The target was a phospholipid/glycerol acyltransferase domain-containing protein from unclassified Chloroflexota.

Target sequence: MGQAYGVRSRIARLIVRVLFAAVFHIRHCGTLPARGPLLVVANHQGWADGFVLAASFPLSAEVRLLGDREGTGKVWWWRAVLRAVGMVITIERTSTTADRAAIAATLAALERGQIVVVFAEGRVSRAESALGPFERGVGYLALRSGAPVLPVWLSGTAELYLRKELATIAGTPRVVPRGVPTKDATLVLARALHDDLARLEPSERAPEPARKRMRWLTNLF

Starting minibinder sequence: SKEEDEDKFDEYMKKIFEKIQEILKRMAKKGFGKATKGEIKELLDNLILMFISAFFPEAVFALKFGN

Predicted complex (target, then binder):
Amino acid sequence: MGQAYGVRSRIARLIVRVLFAAVFHIRHCGTLPARGPLLVVANHQGWADGFVLAASFPLSAEVRLLGDREGTGKVWWWRAVLRAVGMVITIERTSTTADRAAIAATLAALERGQIVVVFAEGRVSRAESALGPFERGVGYLALRSGAPVLPVWLSGTAELYLRKELATIAGTPRVVPRGVPTKDATLVLARALHDDLARLEPSERAPEPARKRMRWLTNLF
Amino acid sequence: SKEEDEDKFDEYMKKIFEKIQEILKRMAKKGFGKATKGEIKELLDNLILMFISAFFPEAVFALKFGN
Repeated sequence: MGQAYGVRSRIARLIVRVLFAAVFHIRHCGTLPARGPLLVVANHQGWADGFVLAASFPLSAEVRLLGDREGTGKVWWWRAVLRAVGMVITIERTSTTADRAAIAATLAALERGQIVVVFAEGRVSRAESALGPFERGVGYLALRSGAPVLPVWLSGTAELYLRKELATIAGTPRVVPRGVPTKDATLVLARALHDDLARLEPSERAPEPARKRMRWLTNLF
Repeated sequence: SKEEDEDKFDEYMKKIFEKIQEILKRMAKKGFGKATKGEIKELLDNLILMFISAFFPEAVFALKFGN
């Protein structure tokens, strides 16, 4: 209920896709499916991560992002944009009631066959760094929904400049049978999902260009 | 010089992006459901300008900062 995927969301994804293709060079490795239910786990290095994922899935896909509502005062209008688009399921980590509502909304989206992206580290690294530990909640969502979990590594998004090469690197979906989300089961699964994503980290980094144009994009948000 | 021209391009692109942010902020303040056709057109014009400028920077540079 209230989880339908609207025309505004698809138009926004198309706009982001076109703009990001003009500003960056996005490479796609592996398969990003058009149909859910699918839980996507990704690393989080900067503000562009959600946009890159929203732009990269087939346009026919119903992609939603599980995101934290908290931000600086200067980002309030971006929260309004994201809510108007209807792609973001808001989590407030300081409120148990809001967390339960976000979990319920996520499970409902998965039940409707939608694709939900989770940045399971619970923070933005702001650097090309080794993947941090996952919060237990991603294991809970996987066990409660029984949805396959697709790891997607985001490369290059920690520092942004004109025509920078960014990448989505999709692995193989993990089949997760629906089960009782005990503390131990959720922790074990969260660690397994972390390792699935960590194995996708590229072994080589692209050479840095001599000049980085529009580098201020890095700190836009 | 080439570096001076590239710095002018960076500032040009930054102004376009700031304009887009300002338009979005105005629309968010009044409510997106209340956006006028004029506001939507202003947003689209700047998005198209940003796209063209990012995709064809040499052409924009020649037209804007050339003689």

All structures and outcomes were computed rather than measured, with each effect judged by comparing predicted interfaces.

The first step, A28V in the binder's first helix, left predicted affinity about the same. Alanine had rested against target W77, and the larger valine also reached target W76 and A80. At the same time, binder F32, in the loop after this helix, lost its contact with A80. The added bulk may therefore have only redistributed the packing on this hydrophobic patch. The starting design remained the baseline, the design on which each new variant was built and against which it was judged.

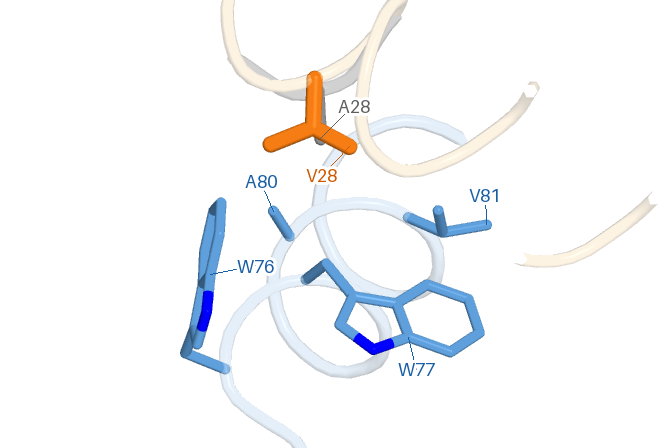
Binder substitution A28V, with the old side chain in gray, the new one in orange, and target W76, W77, A80 and V81 in blue. Each close-up shows one of several predicted models, with close polar atoms joined by dashes; some don't hold up in repeat predictions, and the text doesn't count them.

The second step combined E6Q/D10W/Q21K/A54V, and predicted affinity fell. In the baseline's first helix, E6 formed a salt bridge with target R211, D10 hydrogen-bonded to the backbone of target M214, and Q21 lay against target W77. In its second helix, A54 touched target A22 and V23. The variant could not be placed on the target with confidence, so its contacts were unknown. Removing two acidic groups beside an arginine-bearing loop was a plausible cost, but no single substitution could be blamed. None was kept.

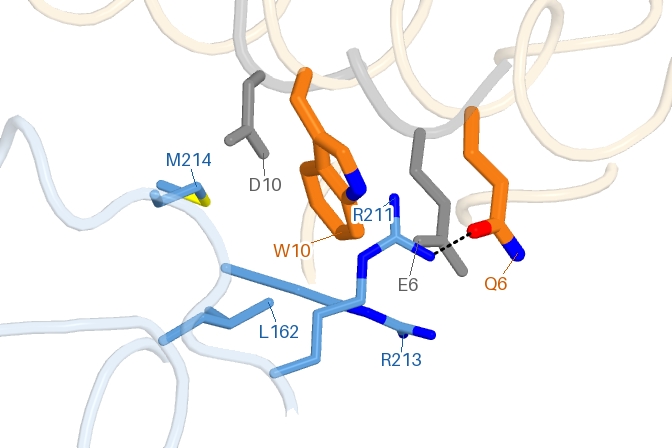
Binder substitutions D10W and E6Q, with target L162, R211, R213 and M214.

With F55R, in the binder's second helix, predicted affinity rose sharply. The phenylalanine had packed against target A22, whereas the arginine only grazed it, and binder D10 also lost its packing against target M214. These contacts did not explain the gain. One possibility is that a flexible, charged side chain suited a position at the rim of the interface better than an aromatic ring did. The F55R variant became the baseline.

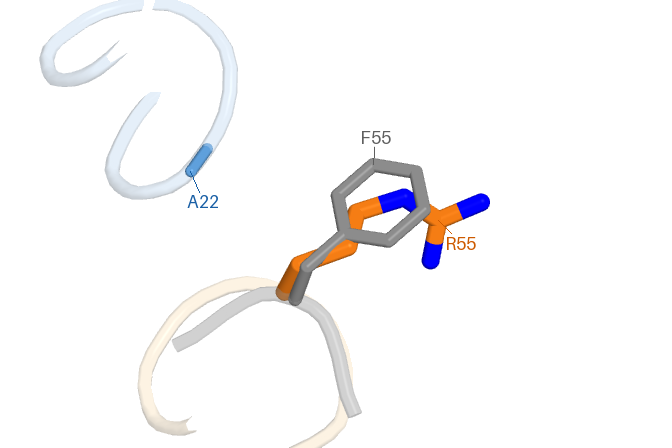
Binder substitution F55R beside target A22.

Next came D10V in the first helix, and predicted affinity decreased greatly. The aspartate had made a hydrogen bond to the backbone of target M214. Valine, whose side chain cannot form such a bond, made only glancing contact with target W216. Binder F9 also lost touch with target L162 and M214. A new salt bridge from binder E6 to target R213, and new packing of binder F17 against target L217, did not compensate. The result suggested that this target loop needed a polar partner for its backbone, and D10 was retained.

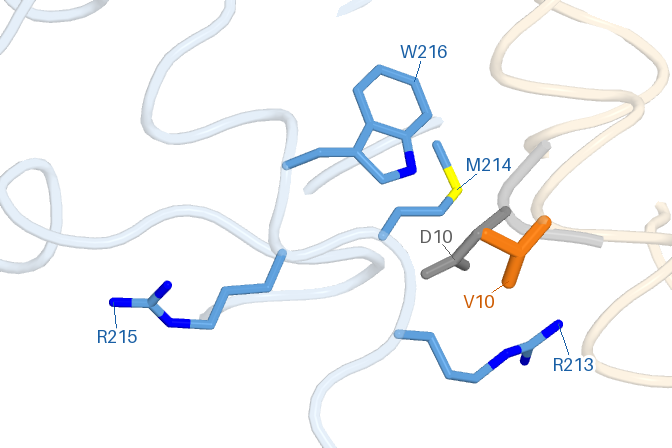
Binder substitution D10V, with target R213, M214, R215 and W216.

The fifth step, K29R near the end of the first helix, made no appreciable difference to predicted affinity. Lysine had only brushed target W76, while arginine settled against it, as its flat, charged tip often does on an aromatic ring. Elsewhere, binder E6 lost its packing against target R211. Closer contact with W76 thus brought no net benefit, and the baseline was unchanged.

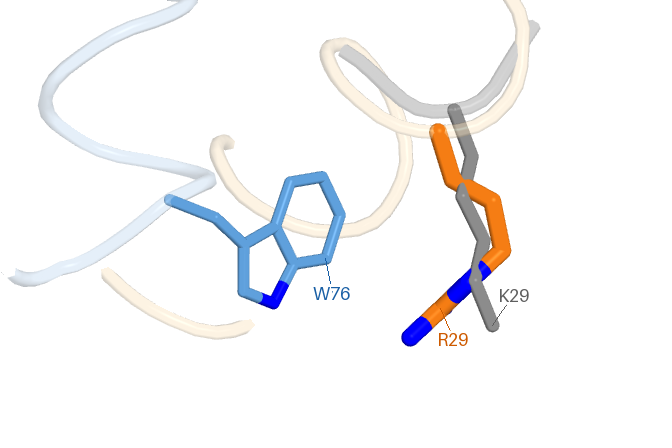
Binder substitution K29R beside target W76.

When D10Y/K25W/K29M/P57D was introduced, the modelled interface deteriorated severely. Beforehand, binder D10 had bonded to the backbone of target M214, binder K25 had lain across target W76 and W77, and binder K29 had lightly touched W76. P57, in the binder's third helix, had contacted target R213. No reliable bound arrangement emerged for the variant. The loss of D10 was a reasonable suspect in view of D10V, although the other three substitutions could also have contributed. The set was discarded.

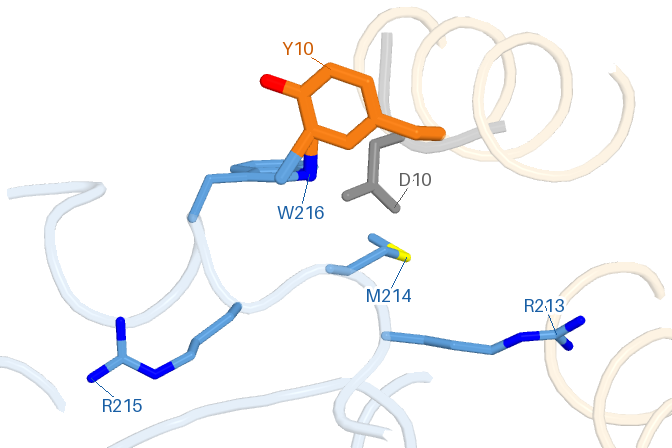
Binder substitution D10Y, with target R213, M214, R215 and W216.

The seventh step placed A28F in the first helix, and predicted affinity decreased. In this baseline, the alanine sat against target W76 and W77. Phenylalanine reached instead to target A80, V81 and A84, a surface that other binder residues already covered. Binder F32 lost contact with A80 and A84, and binder L24 with V81, although binder Q21 and L24 gained contacts with target W78. The ring appeared to compete with its own neighbors, which would explain why valine had been tolerated here and phenylalanine was not. A28 stayed.

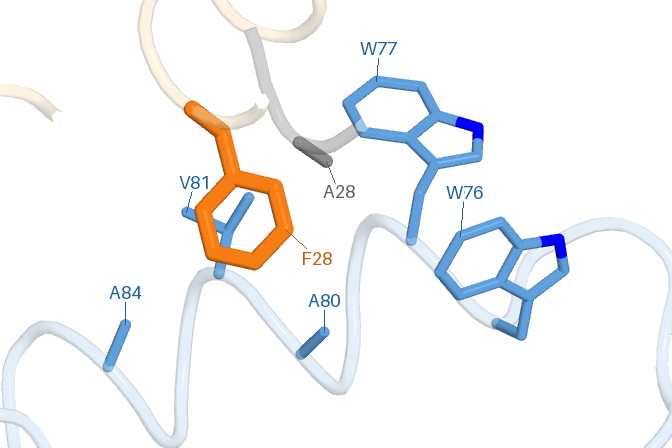
Binder substitution A28F, with target W76, W77, A80, V81 and A84.

The combination F17V/K25N/L47K/F51M spanned the first two helices, and predicted affinity fell steeply. Binder F17 had touched target W216 and L220, but valine reached only W216. Binder K25 had touched target W76 and W77, but asparagine reached only W76. In the binder's second helix, L47 had contacted target I15, and F51 had contacted target V18 and A22. Neither replacement kept a consistent contact.

The binder also shifted on the target, gaining some contacts along the target loop from R211 to M214 and losing others. Shorter side chains and a charge facing a nonpolar helix probably weakened the hydrophobic packing, but their separate effects could not be resolved. The baseline still carried F55R alone.

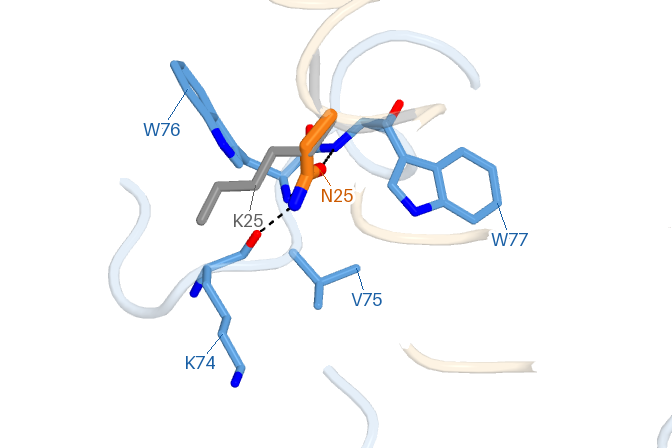
Binder substitution K25N, with the old binder laid onto the new pose and target K74, V75, W76 and W77 drawn.

In the ninth step, F51A was made in the second helix, and predicted affinity increased. Phenylalanine had packed against target V18 and A22, while alanine made only marginal contact with target L19 and A22. Other contacts adjusted: binder L47 gained packing against target L19, and binder E6 formed a salt bridge with target R213. Less favorably, binder A54 lost contact with target A22, and binder R55 approached the similarly charged target R163.

Removing the ring may have let the binder sit more comfortably against the target helix. Like F55R, this step showed that a large hydrophobic residue could touch the target without being the most favorable choice for its position. F51A joined F55R in the baseline.

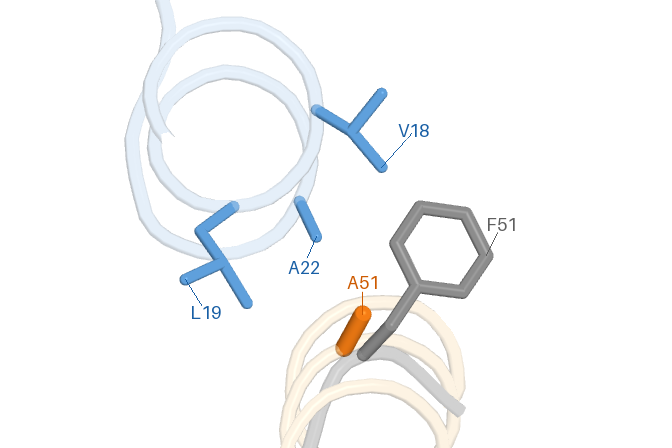
Binder substitution F51A, with target V18, L19 and A22.

At the neighboring position, M50F left predicted affinity essentially level. Methionine had scarcely reached target M214 and W216, whereas phenylalanine packed against both. Binder E6 gained packing against target R213 as binder F61 lost it. An aromatic ring is a chemically reasonable partner for methionine and tryptophan, but the fuller contact gave no clear advantage, and the variant was set aside.

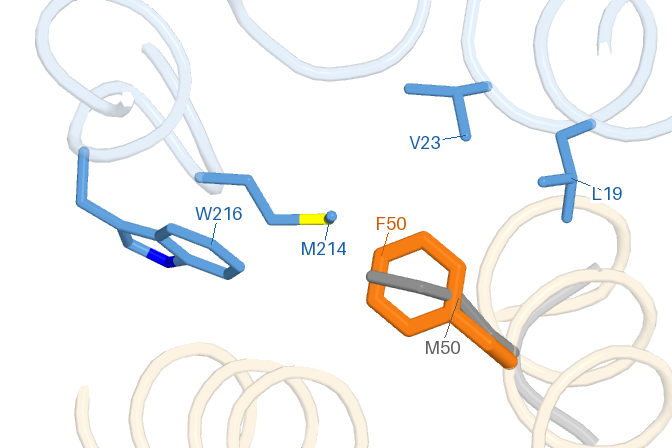
Binder substitution M50F, with target L19, V23, M214 and W216.

The eleventh step brought together K14L/F17M/M50F/F61I, and the modelled interface improved. In the binder's first helix, L14 kept the contact that lysine had made with target W216, and M17 kept those of phenylalanine with target W216 and L220. Binder F50 again turned a faint contact with target M214 and W216 into fuller packing. In the binder's third helix, I61 had no stable contact where F61 had touched target R213. Binder E3 gained packing against target R211, and binder E6 and D10 against R213. Meanwhile, E6 lost its packing against R211, and binder F9 withdrew from target L162 and R213.

Leucine, methionine and phenylalanine now gave target W216 a nonpolar setting, which may have fitted its ring better. Since M50F alone had been neutral, the gain apparently required at least one of the other substitutions, with or without help from F50. All four entered the baseline.

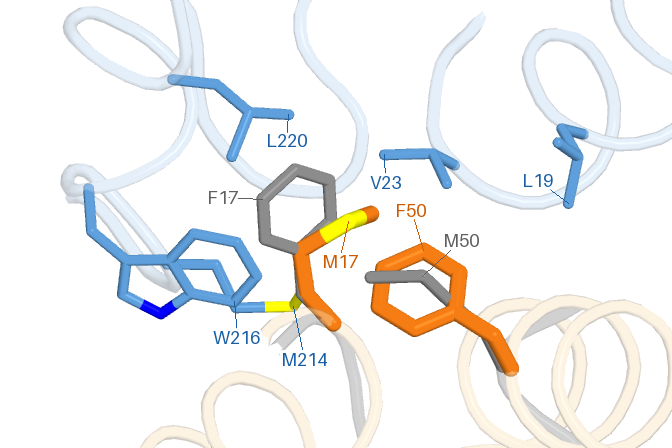
Binder substitutions F17M and M50F, with target L19, V23, M214, W216 and L220.

After K29D, a charge reversal in the first helix, predicted affinity was little changed. Both the lysine in this baseline and the new aspartate lay against target W76. Farther away, binder F9 and P57 gained packing against target loops, while binder E6 and D10 lost their salt bridges to target R213 and binder A54 lost contact with target A22. Together with K29R, this suggested that the charge at binder position 29 mattered little. K29 was kept.

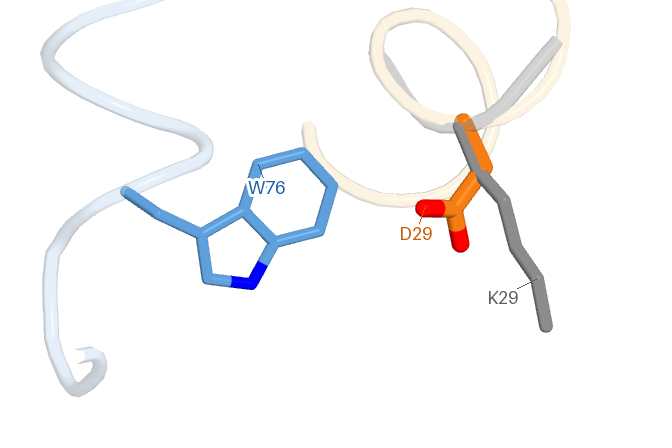
Binder substitution K29D beside target W76.

The thirteenth step was L14F in the first helix, and predicted affinity held roughly steady. Phenylalanine contacted target W216 just as leucine had, and no other contacts changed. Leucine seemingly already supplied what nonpolar surface was useful there, and it remained in the baseline.

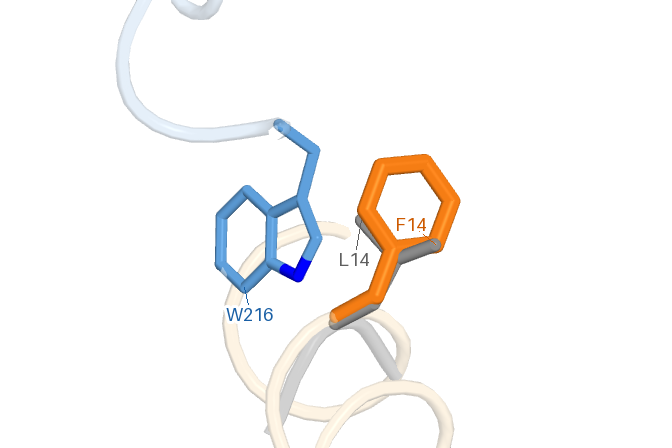
Binder substitution L14F beside target W216.

With M13F/K29W/F32Y/F50T, predicted affinity fell by a wide margin. In the baseline, binder M13 and F50 met target M214 from the first and second helices, and F50 also touched target W216. Binder K29 lay against target W76, and binder loop residue F32 covered target A80, V81 and A84. The variant's placement was too uncertain for new contacts to be assigned. Disturbing two hydrophobic patches at once, with a hydroxyl group introduced at each, may have been responsible, but the individual effects were not isolated. The baseline stood.

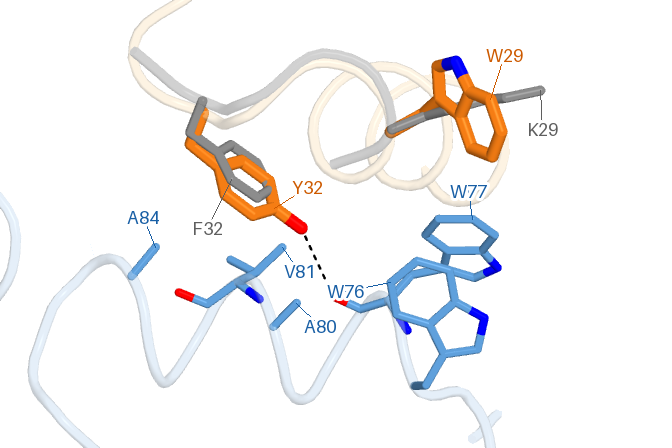
Binder substitutions F32Y and K29W, with target W76, W77, A80, V81 and A84.

The fifteenth step, D10N in the first helix, produced no clear change in predicted affinity. Asparagine gave up the aspartate's salt bridge with target R213 and its packing against target R213 and M214. It preserved both the hydrogen bond to the M214 backbone and a backbone hydrogen bond with target W216. Nearby, binder F9 gained packing against target L162, R213 and M214, while binder E3, E6 and D7 each lost an interaction with target R211 or R213. Set beside D10V, which was made on an earlier baseline, this result implied that hydrogen bonding mattered more than negative charge at this position. D10 was retained.

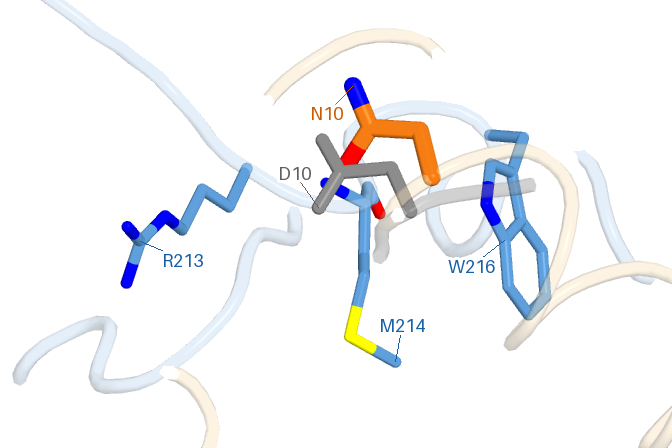
Binder substitution D10N, with target R213, M214 and W216.

The best design overall was the one from the eleventh step. It carried K14L/F17M/M50F/F51A/F55R/F61I, its interface was modelled with confidence, and its predicted affinity was far above that of the start.

Final minibinder sequence: SKEEDEDKFDEYMLKIMEKIQEILKRMAKKGFGKATKGEIKELLDNLILFAISARFPEAVIALKFGN

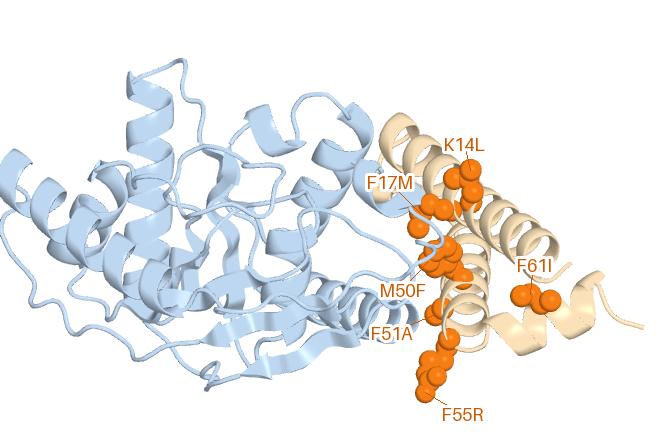
The whole final complex, with the target in pale blue, the binder in pale orange, and the side chains that differ from the start as orange spheres.

Taken together, the predictions favored a binder that combined a polar attachment to the target loop around M214 with hydrophobic packing of suitable size. Binder position 10 did best with a small hydrogen-bonding side chain, aspartate or asparagine, directed at the M214 backbone. The binder's acidic E3, E6 and D7 faced target R211 and R213, although individual salt bridges could be lost without a clear penalty. Nonpolar residues at binder positions 13, 14, 17 and 50 covered target M214, W216 and L220, with leucine and phenylalanine serving about equally at position 14.

On the target helix running from W76 to A84, the favored arrangement used binder Q21 and K25 against W77, hydrophobic L24 and F32, and a small residue at position 28, while position 29 accepted either charge. Against target L19, A22 and V23, it used binder L47 with alanines at positions 51 and 54, and arginine was strongly preferred to phenylalanine at position 55. The predictions argued against a hydrophobic residue at binder position 10 and against phenylalanine at positions 28, 51 and 55. Less certainly, because the evidence came from combined substitutions, they also disfavored polar or charged groups at binder packing positions 32, 47 and 50.